# Nanobody replacements against a bacterial tail assembly chaperone

The target was a bacterial tail assembly chaperone.

Target sequence: MTGPVYLTIGGKERKLRYDINAAADMEELMGGKSLLYVLSNPMAAGFSAIRILLWGGLKQAEKGLTLQRVGLMMQEYMESGGSVESLAAKIGDAVRKSKIMGEETTEETVESGDLGNGQ

Starting nanobody, numbered sequentially rather than by an antibody scheme: QVQLVETGGGLVQAGGSLRLSCAASGNISSIDIMGWYRQAPGKQRELVAAILRNGKSTYADSVQGRFTISRDNAKNAVYLQMNSLTPEDTAVYFCNAKRLSGSEFFVGNGYWGQGTQVTVSS

Modelled complex:
């Protein structure tokens, strides 16, 4: 069963989810590059990209969320022991579960209570 | 524990074509994105093309319209058809596979092949 992804940031647990509007908004902020391009391109991997991706995933549940506020949340997260890698992991999970890049993502059924390596 | 093996590189004249293949083996059920990257001597490794399990793909601007990435999920293989080659396409081409989860999410992570040399002469 696929559930939402949650991230504790900015003082509370927040829902991280992508929809088509978020994908479009993020692509516009990234100069029209597709989400797949950004996720695949080493030259796109930086704080600007991570902030945009985090913003796009949070804004469905967080009215009026700005990139600047997300930047402050990221700062606090890292000062509290968080890492860019852990943020990226949560973003990746949420993108996959939201199916905004396609409808083929079924790996969650492999991760459910089965042995993980089950045939 | 994913192993990637590239084939299909070689020497070709400008204007020619090559088809690269990448076969994946091991624990492949966790792989979300496969792609081709290239690195010319003294240059940074760069994205060429990437593809999802569902066939959605993206290309670097420099290869758009000339290269086609495709994927055979049953064979766990990804291909790069390279047409209208120019000397600027000369590089070692690497296959990459990664998941949209964990530390493998961002670029530089995931699994890499050993690379195959493509040389385009004028």

All structures and effects described here were computed, and none was confirmed by experiment.

## Mutant 1: R99S, L100V, F105W

In the binder's CDR3, Arg99 lay near the like charge of target Arg96, Leu100 packed against that arginine, and Phe105 touched target Leu39, Ala88, Ile91 and Gly92.

Together, the replacements were predicted to be helpful, and the mutant became the parent, the best design so far and the basis for further changes. Ser99 made no steady contact, while Val100 met target Leu39, Gly92 and Val95. Trp105 reached target Ile50 and hydrogen-bonded to the Ala88 backbone. Elsewhere, binder Asp32 engaged target Arg96, and binder Ser103 bonded to target Glu85. Reduced repulsion and better packing may both have contributed.

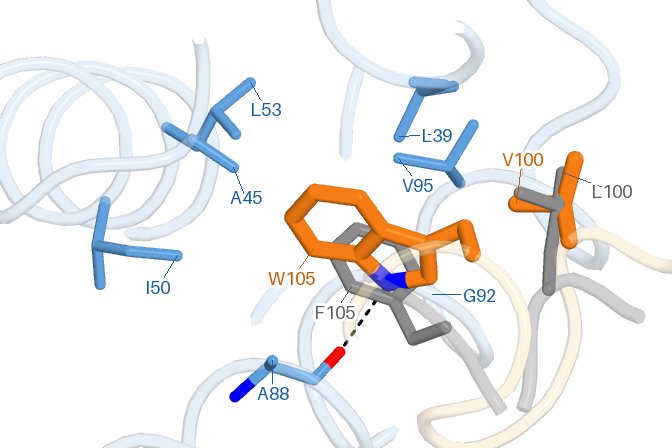
F105W and L100V near target Leu39, Ile50, Ala88 and Val95, with old side chains gray, new ones orange and target residues blue. Each close-up shows one of several predicted models, with close polar atoms joined by dashes; the text counts only contacts that most of the models share.

## Mutant 2: D32N

Asp32 in CDR1 formed a salt bridge with target Arg96. Its replacement was predicted to be harmful. Asn32 only grazed target Glu103, the pose shifted, and binder Asp61 lost its salt bridge to target Lys33. Because asparagine resembles aspartate in size, the missing charge was the likely cause.

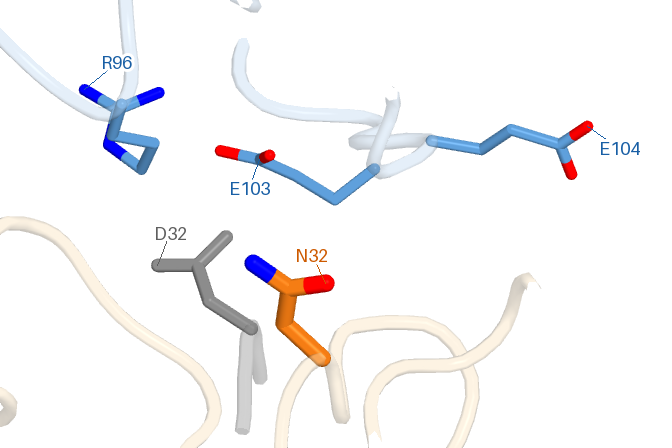
D32N with target Arg96, Glu103 and Glu104.

## Mutant 3: R53K, W105I

Arg53 in CDR2 rested against target Glu103, while Trp105 lay among hydrophobic helical residues and bonded to the target's Ala88 backbone.

The prediction for this pair was harmful. Lys53 had no steady partner. Ile105 retained several hydrophobic neighbors but lost target Ile50 and the hydrogen bond, which its side chain cannot donate. Either replacement could have been responsible.

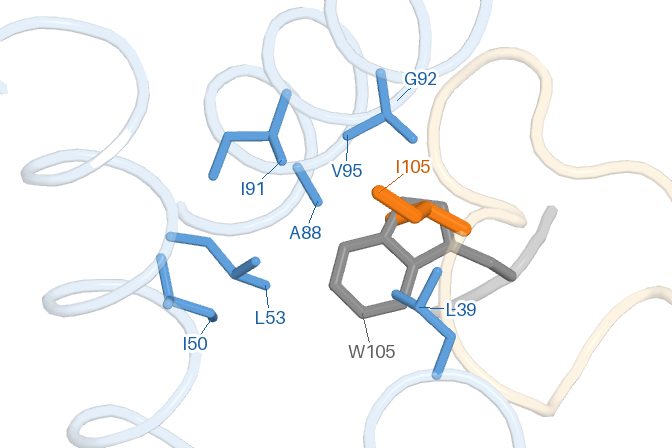
W105I among target Leu39, Ile50, Ala88 and Ile91.

## Mutant 4: S29R, S99Q

Ser29 in CDR1 brushed target Arg96 and Thr105, and Ser99 had no regular contact. These replacements were predicted to be harmless but brought no gain, so the parent stayed. Arg29 merely skimmed target Glu107, as Gln99 did Arg96, suggesting that both positions were peripheral.

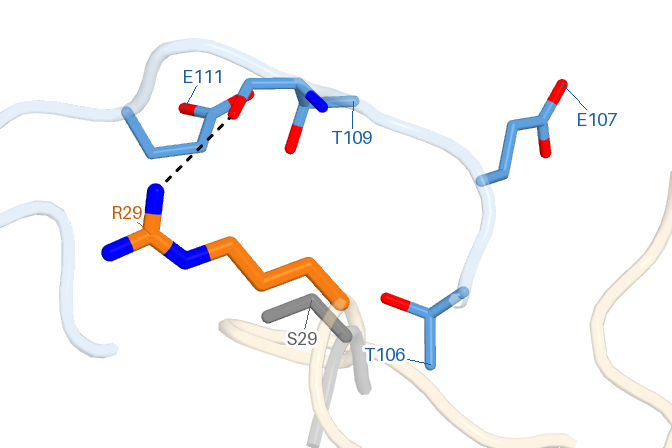
S29R near target Thr106, Glu107 and Glu111.

## Mutant 5: I33L, L52N, S103T

Ile33 in CDR1 packed against target Leu36, and Leu52 in CDR2 against Leu36 and Met101. Ser103 in CDR3 hydrogen-bonded to target Glu85.

The combination was predicted to be harmful. Leu33 added contacts and Asn52 bonded to the target's Met101 backbone, but Asn52 left Leu36 and Thr103 lacked the Glu85 bond. Binder Val100 also slipped from its hydrophobic partners. These losses apparently outweighed the gains.

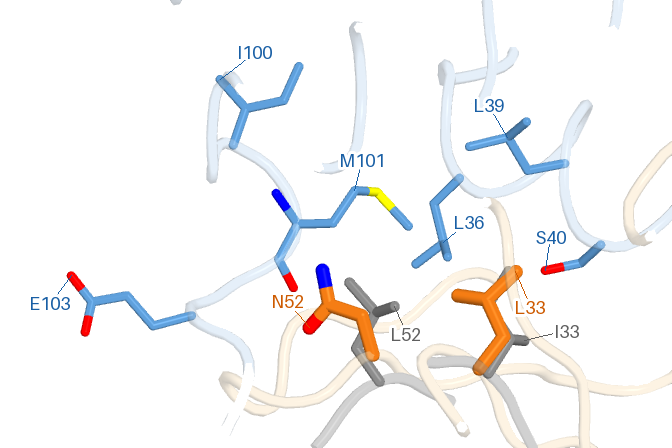
I33L and L52N beside target Leu36, Leu39 and Met101.

## Mutant 6: F106Y

Phe106 in CDR3 lay against target Ala45, Ile50, Val84, Glu85 and Ala88. Adding a hydroxyl was predicted to be helpful, and this mutant became the parent. Tyr106 kept the same neighbors without a new hydrogen bond, so the contacts did not explain the gain.

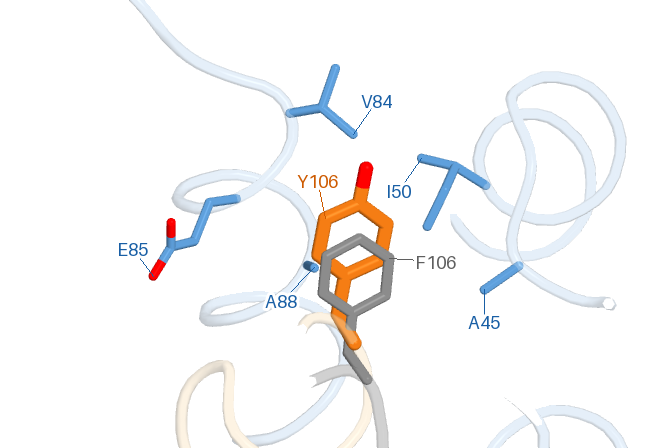
F106Y among target Ala45, Ile50, Val84, Glu85 and Ala88.

## Mutant 7: Y59F

Tyr59 in CDR2 made only slight contact with the target's Tyr37. Removing its hydroxyl was predicted to be harmless, and the parent was retained. Although the pose shifted, Phe59 made the same glancing contact, so the hydroxyl seemed dispensable.

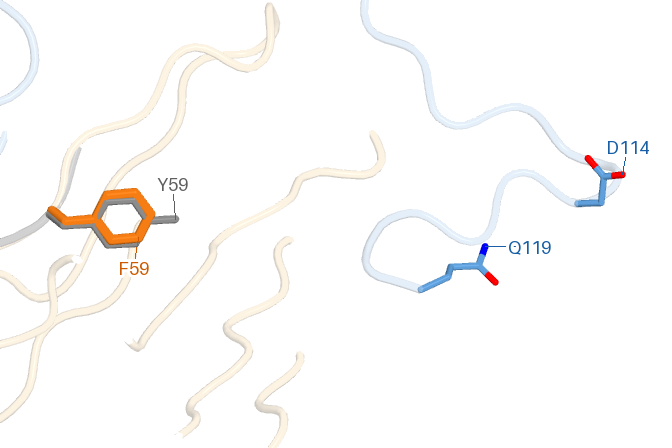
Y59F with target Asp114 and Gln119.

## Mutant 8: S101R

Ser101 in CDR3 lightly touched target Gly92, Asp93 and Arg96. Arginine was predicted to make no real difference and was not kept. It packed against target Arg96, where like charges may have offset the added contact.

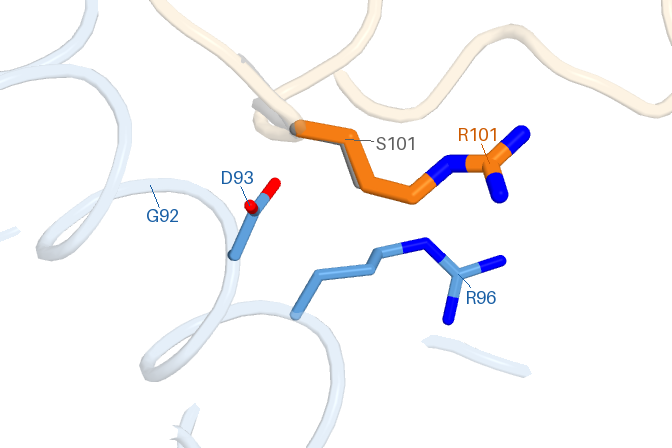
S101R beside target Gly92, Asp93 and Arg96.

## Mutant 9: A50Y, G55Q, G102V

In CDR2, Ala50 grazed target Leu36 and Ser40, and Gly55 had no steady partner. The backbone of Gly102 in CDR3 hydrogen-bonded to target Asp93.

This mutant was predicted to be very harmful, and no reliable binding arrangement emerged. Tyrosine may have crowded the interface, or valine may have strained a loop conformation available to glycine, but the effects could not be separated.

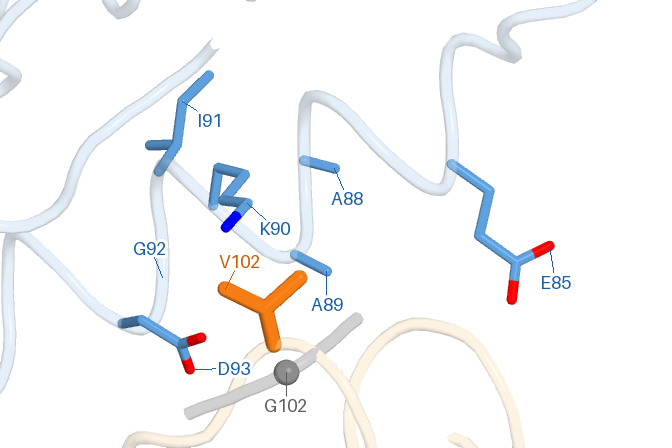
G102V, laid onto the parent's pose, near target Ala89, Gly92 and Asp93.

## Mutant 10: D32N, S99A, G108Y

Asp32 paired with target Arg96, which Ser99 just brushed, and Gly108 in CDR3 skimmed target Pro42.

The predicted effect was harmful. Asn32 bonded to target Glu103, Ala99 made no steady contact, and Tyr108 packed against target Pro42. As in mutant 2, losing the salt bridge was a plausible cause, and the new contacts evidently did not compensate.

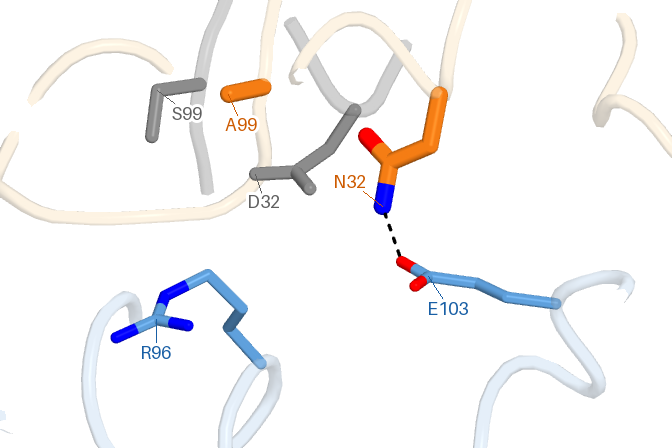
D32N and S99A near target Arg96 and Glu103.

## Mutant 11: W105F

Trp105 packed against target Leu39, Ile50, Leu53, Ala88 and Ile91 and bonded to the Ala88 backbone.

Restoring phenylalanine was predicted to be very harmful. Phe105 kept those neighbors and added target Gly92, but lacked the hydrogen bond. This single replacement showed that position 105 mattered, probably through both the indole NH and the larger ring's fuller fit.

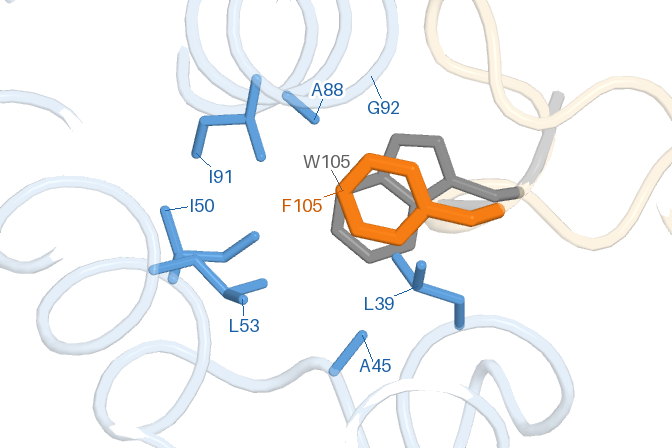
W105F among target Leu39, Ile50, Leu53, Ala88 and Ile91.

## Mutant 12: K56Y, S101D

Lys56 in CDR2 only grazed target Leu36 and Met101, while Ser101 sat loosely by target Gly92, Asp93 and Arg96.

Together these replacements were predicted to be harmful. Tyr56 packed against both its neighbors, and Asp101 formed a salt bridge with target Arg96. However, Asp101 also approached the like charge of target Asp93, and binder Val100 lost its hydrophobic packing, which may have cost more.

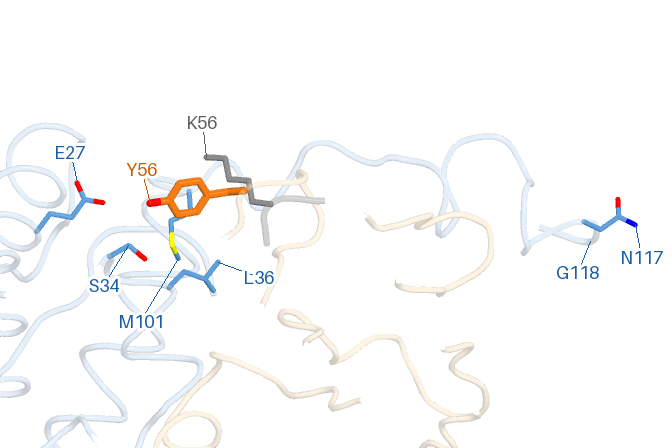
K56Y near target Ser34, Leu36 and Met101.

## Mutant 13: G55R, V107T

Gly55 made no steady contact, and Val107 in CDR3 rested against target Glu85.

The pair was predicted to be helpful and became the parent. Arg55 found no regular partner, and Thr107 still touched target Glu85. Threonine may suit an acidic neighbor better than valine does, and arginine may complement the target's acidic tail, but the contacts established neither explanation.

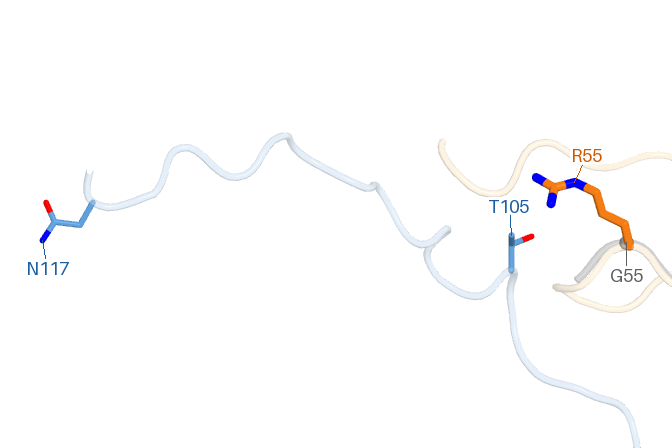
G55R with target Thr105 and Asn117.

## Mutant 14: S29Y

Ser29 lay at the edge of contact with target Arg96. Tyrosine was predicted to be harmless, without enough benefit to displace the parent. Its ring made equally little contact, again suggesting a tolerant position.

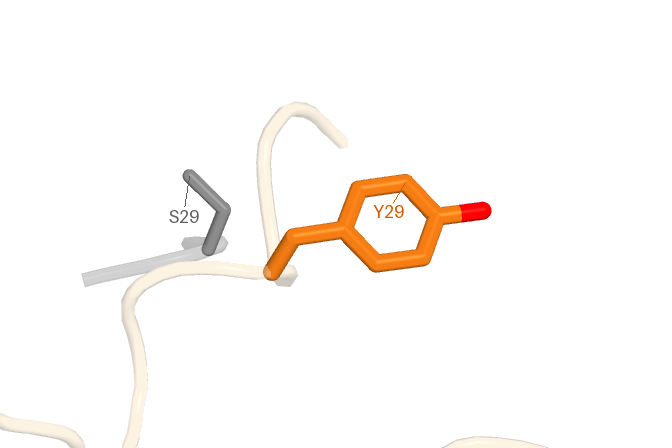
S29Y, with no target residue close enough to be drawn.

## Mutant 15: I33L, A50H, S57F

Ile33 packed against target Leu36. Ala50 brushed target Leu36 and Ser40, and Ser57 in CDR2 brushed Leu36.

The prediction was strongly harmful. His50 hydrogen-bonded to target Ser40, but Leu33 loosened from Leu36 and Phe57 made only marginal contacts. Bulk at position 50, shared with mutant 9, was one possible cause.

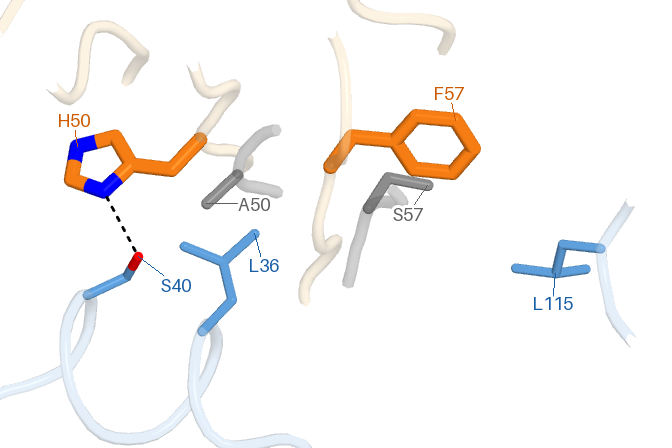
S57F and A50H near target Leu36, Ser40 and Leu115.

## Mutant 16: A50R

Ala50 sat close to target Leu36 and Ser40, hardly touching them. Arginine alone was predicted to be very harmful.

Arg50 bonded to target Ser40, but the binder's framework Tyr37 lost its bond to that residue's backbone, and framework Leu47 parted from target Tyr37 and Ser40. The long side chain probably wedged the surfaces apart, consistent with the results for tyrosine and histidine here.

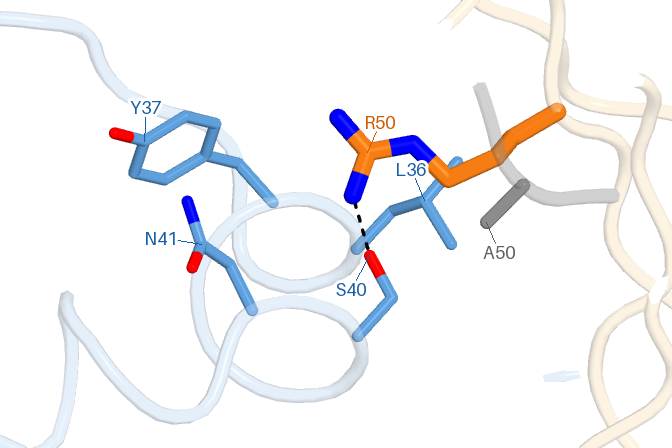
A50R beside target Leu36, Tyr37, Ser40 and Asn41.

## Mutant 17: I33P, K56E, T58I

Ile33 packed against target Leu36, Lys56 skimmed target Leu36 and Met101, and Thr58 in CDR2 lay against target Leu36 and Tyr37.

These replacements were predicted to be very harmful. Pro33 and Ile58 preserved their contacts, and Glu56 only grazed Leu36, but binder Asp32 lost its salt bridge to target Arg96. Proline may have distorted CDR1 and displaced its neighbor, although no mutant tested it alone.

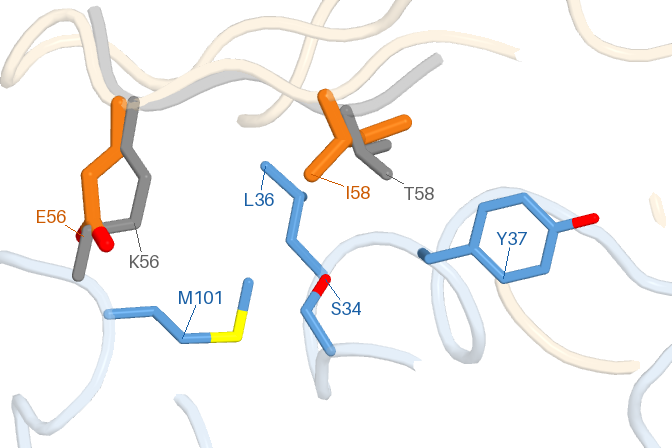
T58I and K56E near target Ser34, Leu36, Tyr37 and Met101.

## What the predictions favored

The best design was mutant 13, which carried G55R, R99S, L100V, F105W, F106Y and V107T. Its interface was confidently modelled and was predicted to be far better than the starting one.

Final sequence: QVQLVETGGGLVQAGGSLRLSCAASGNISSIDIMGWYRQAPGKQRELVAAILRNRKSTYADSVQGRFTISRDNAKNAVYLQMNSLTPEDTAVYFCNAKSVSGSEWYTGNGYWGQGTQVTVSS

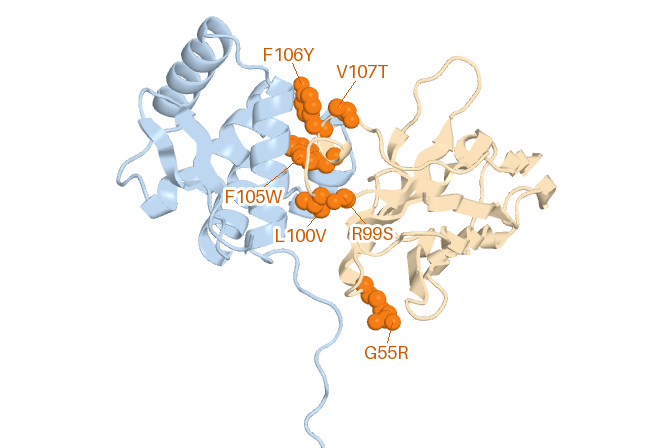
The final complex, with the target pale blue, the binder pale orange and side chains that differ from the start as orange spheres.

The predictions favored a CDR3 that covered the target's hydrophobic helical surface. Position 105 preferred tryptophan, which packed among target Leu39, Ile50, Leu53 and Ile91 and bonded to the Ala88 backbone. Tyrosine surpassed phenylalanine at 106. Binder Val100 packed nearby against target Leu39, Gly92 and Val95, and several harmful mutants disturbed it.

Polar contacts bordered this patch. An acidic side chain was favored at binder position 32, opposite target Arg96. The best design also kept binder Gly102 bonded to target Asp93, Ser103 to Glu85, Asn54 to the Met101 backbone and Asp61 to Lys33, although these were not tested singly.

Around target Leu36, Tyr37 and Ser40, the predictions favored retaining binder Ile33, Leu52, Thr58 and framework Tyr37 and Leu47, with a small residue at 50. Positions 29 and 59 tolerated the replacements tried but gained nothing. The changes to avoid were bulk at 50, loss of the charge at 32, a smaller side chain at 105, and new contacts made at the expense of existing packing.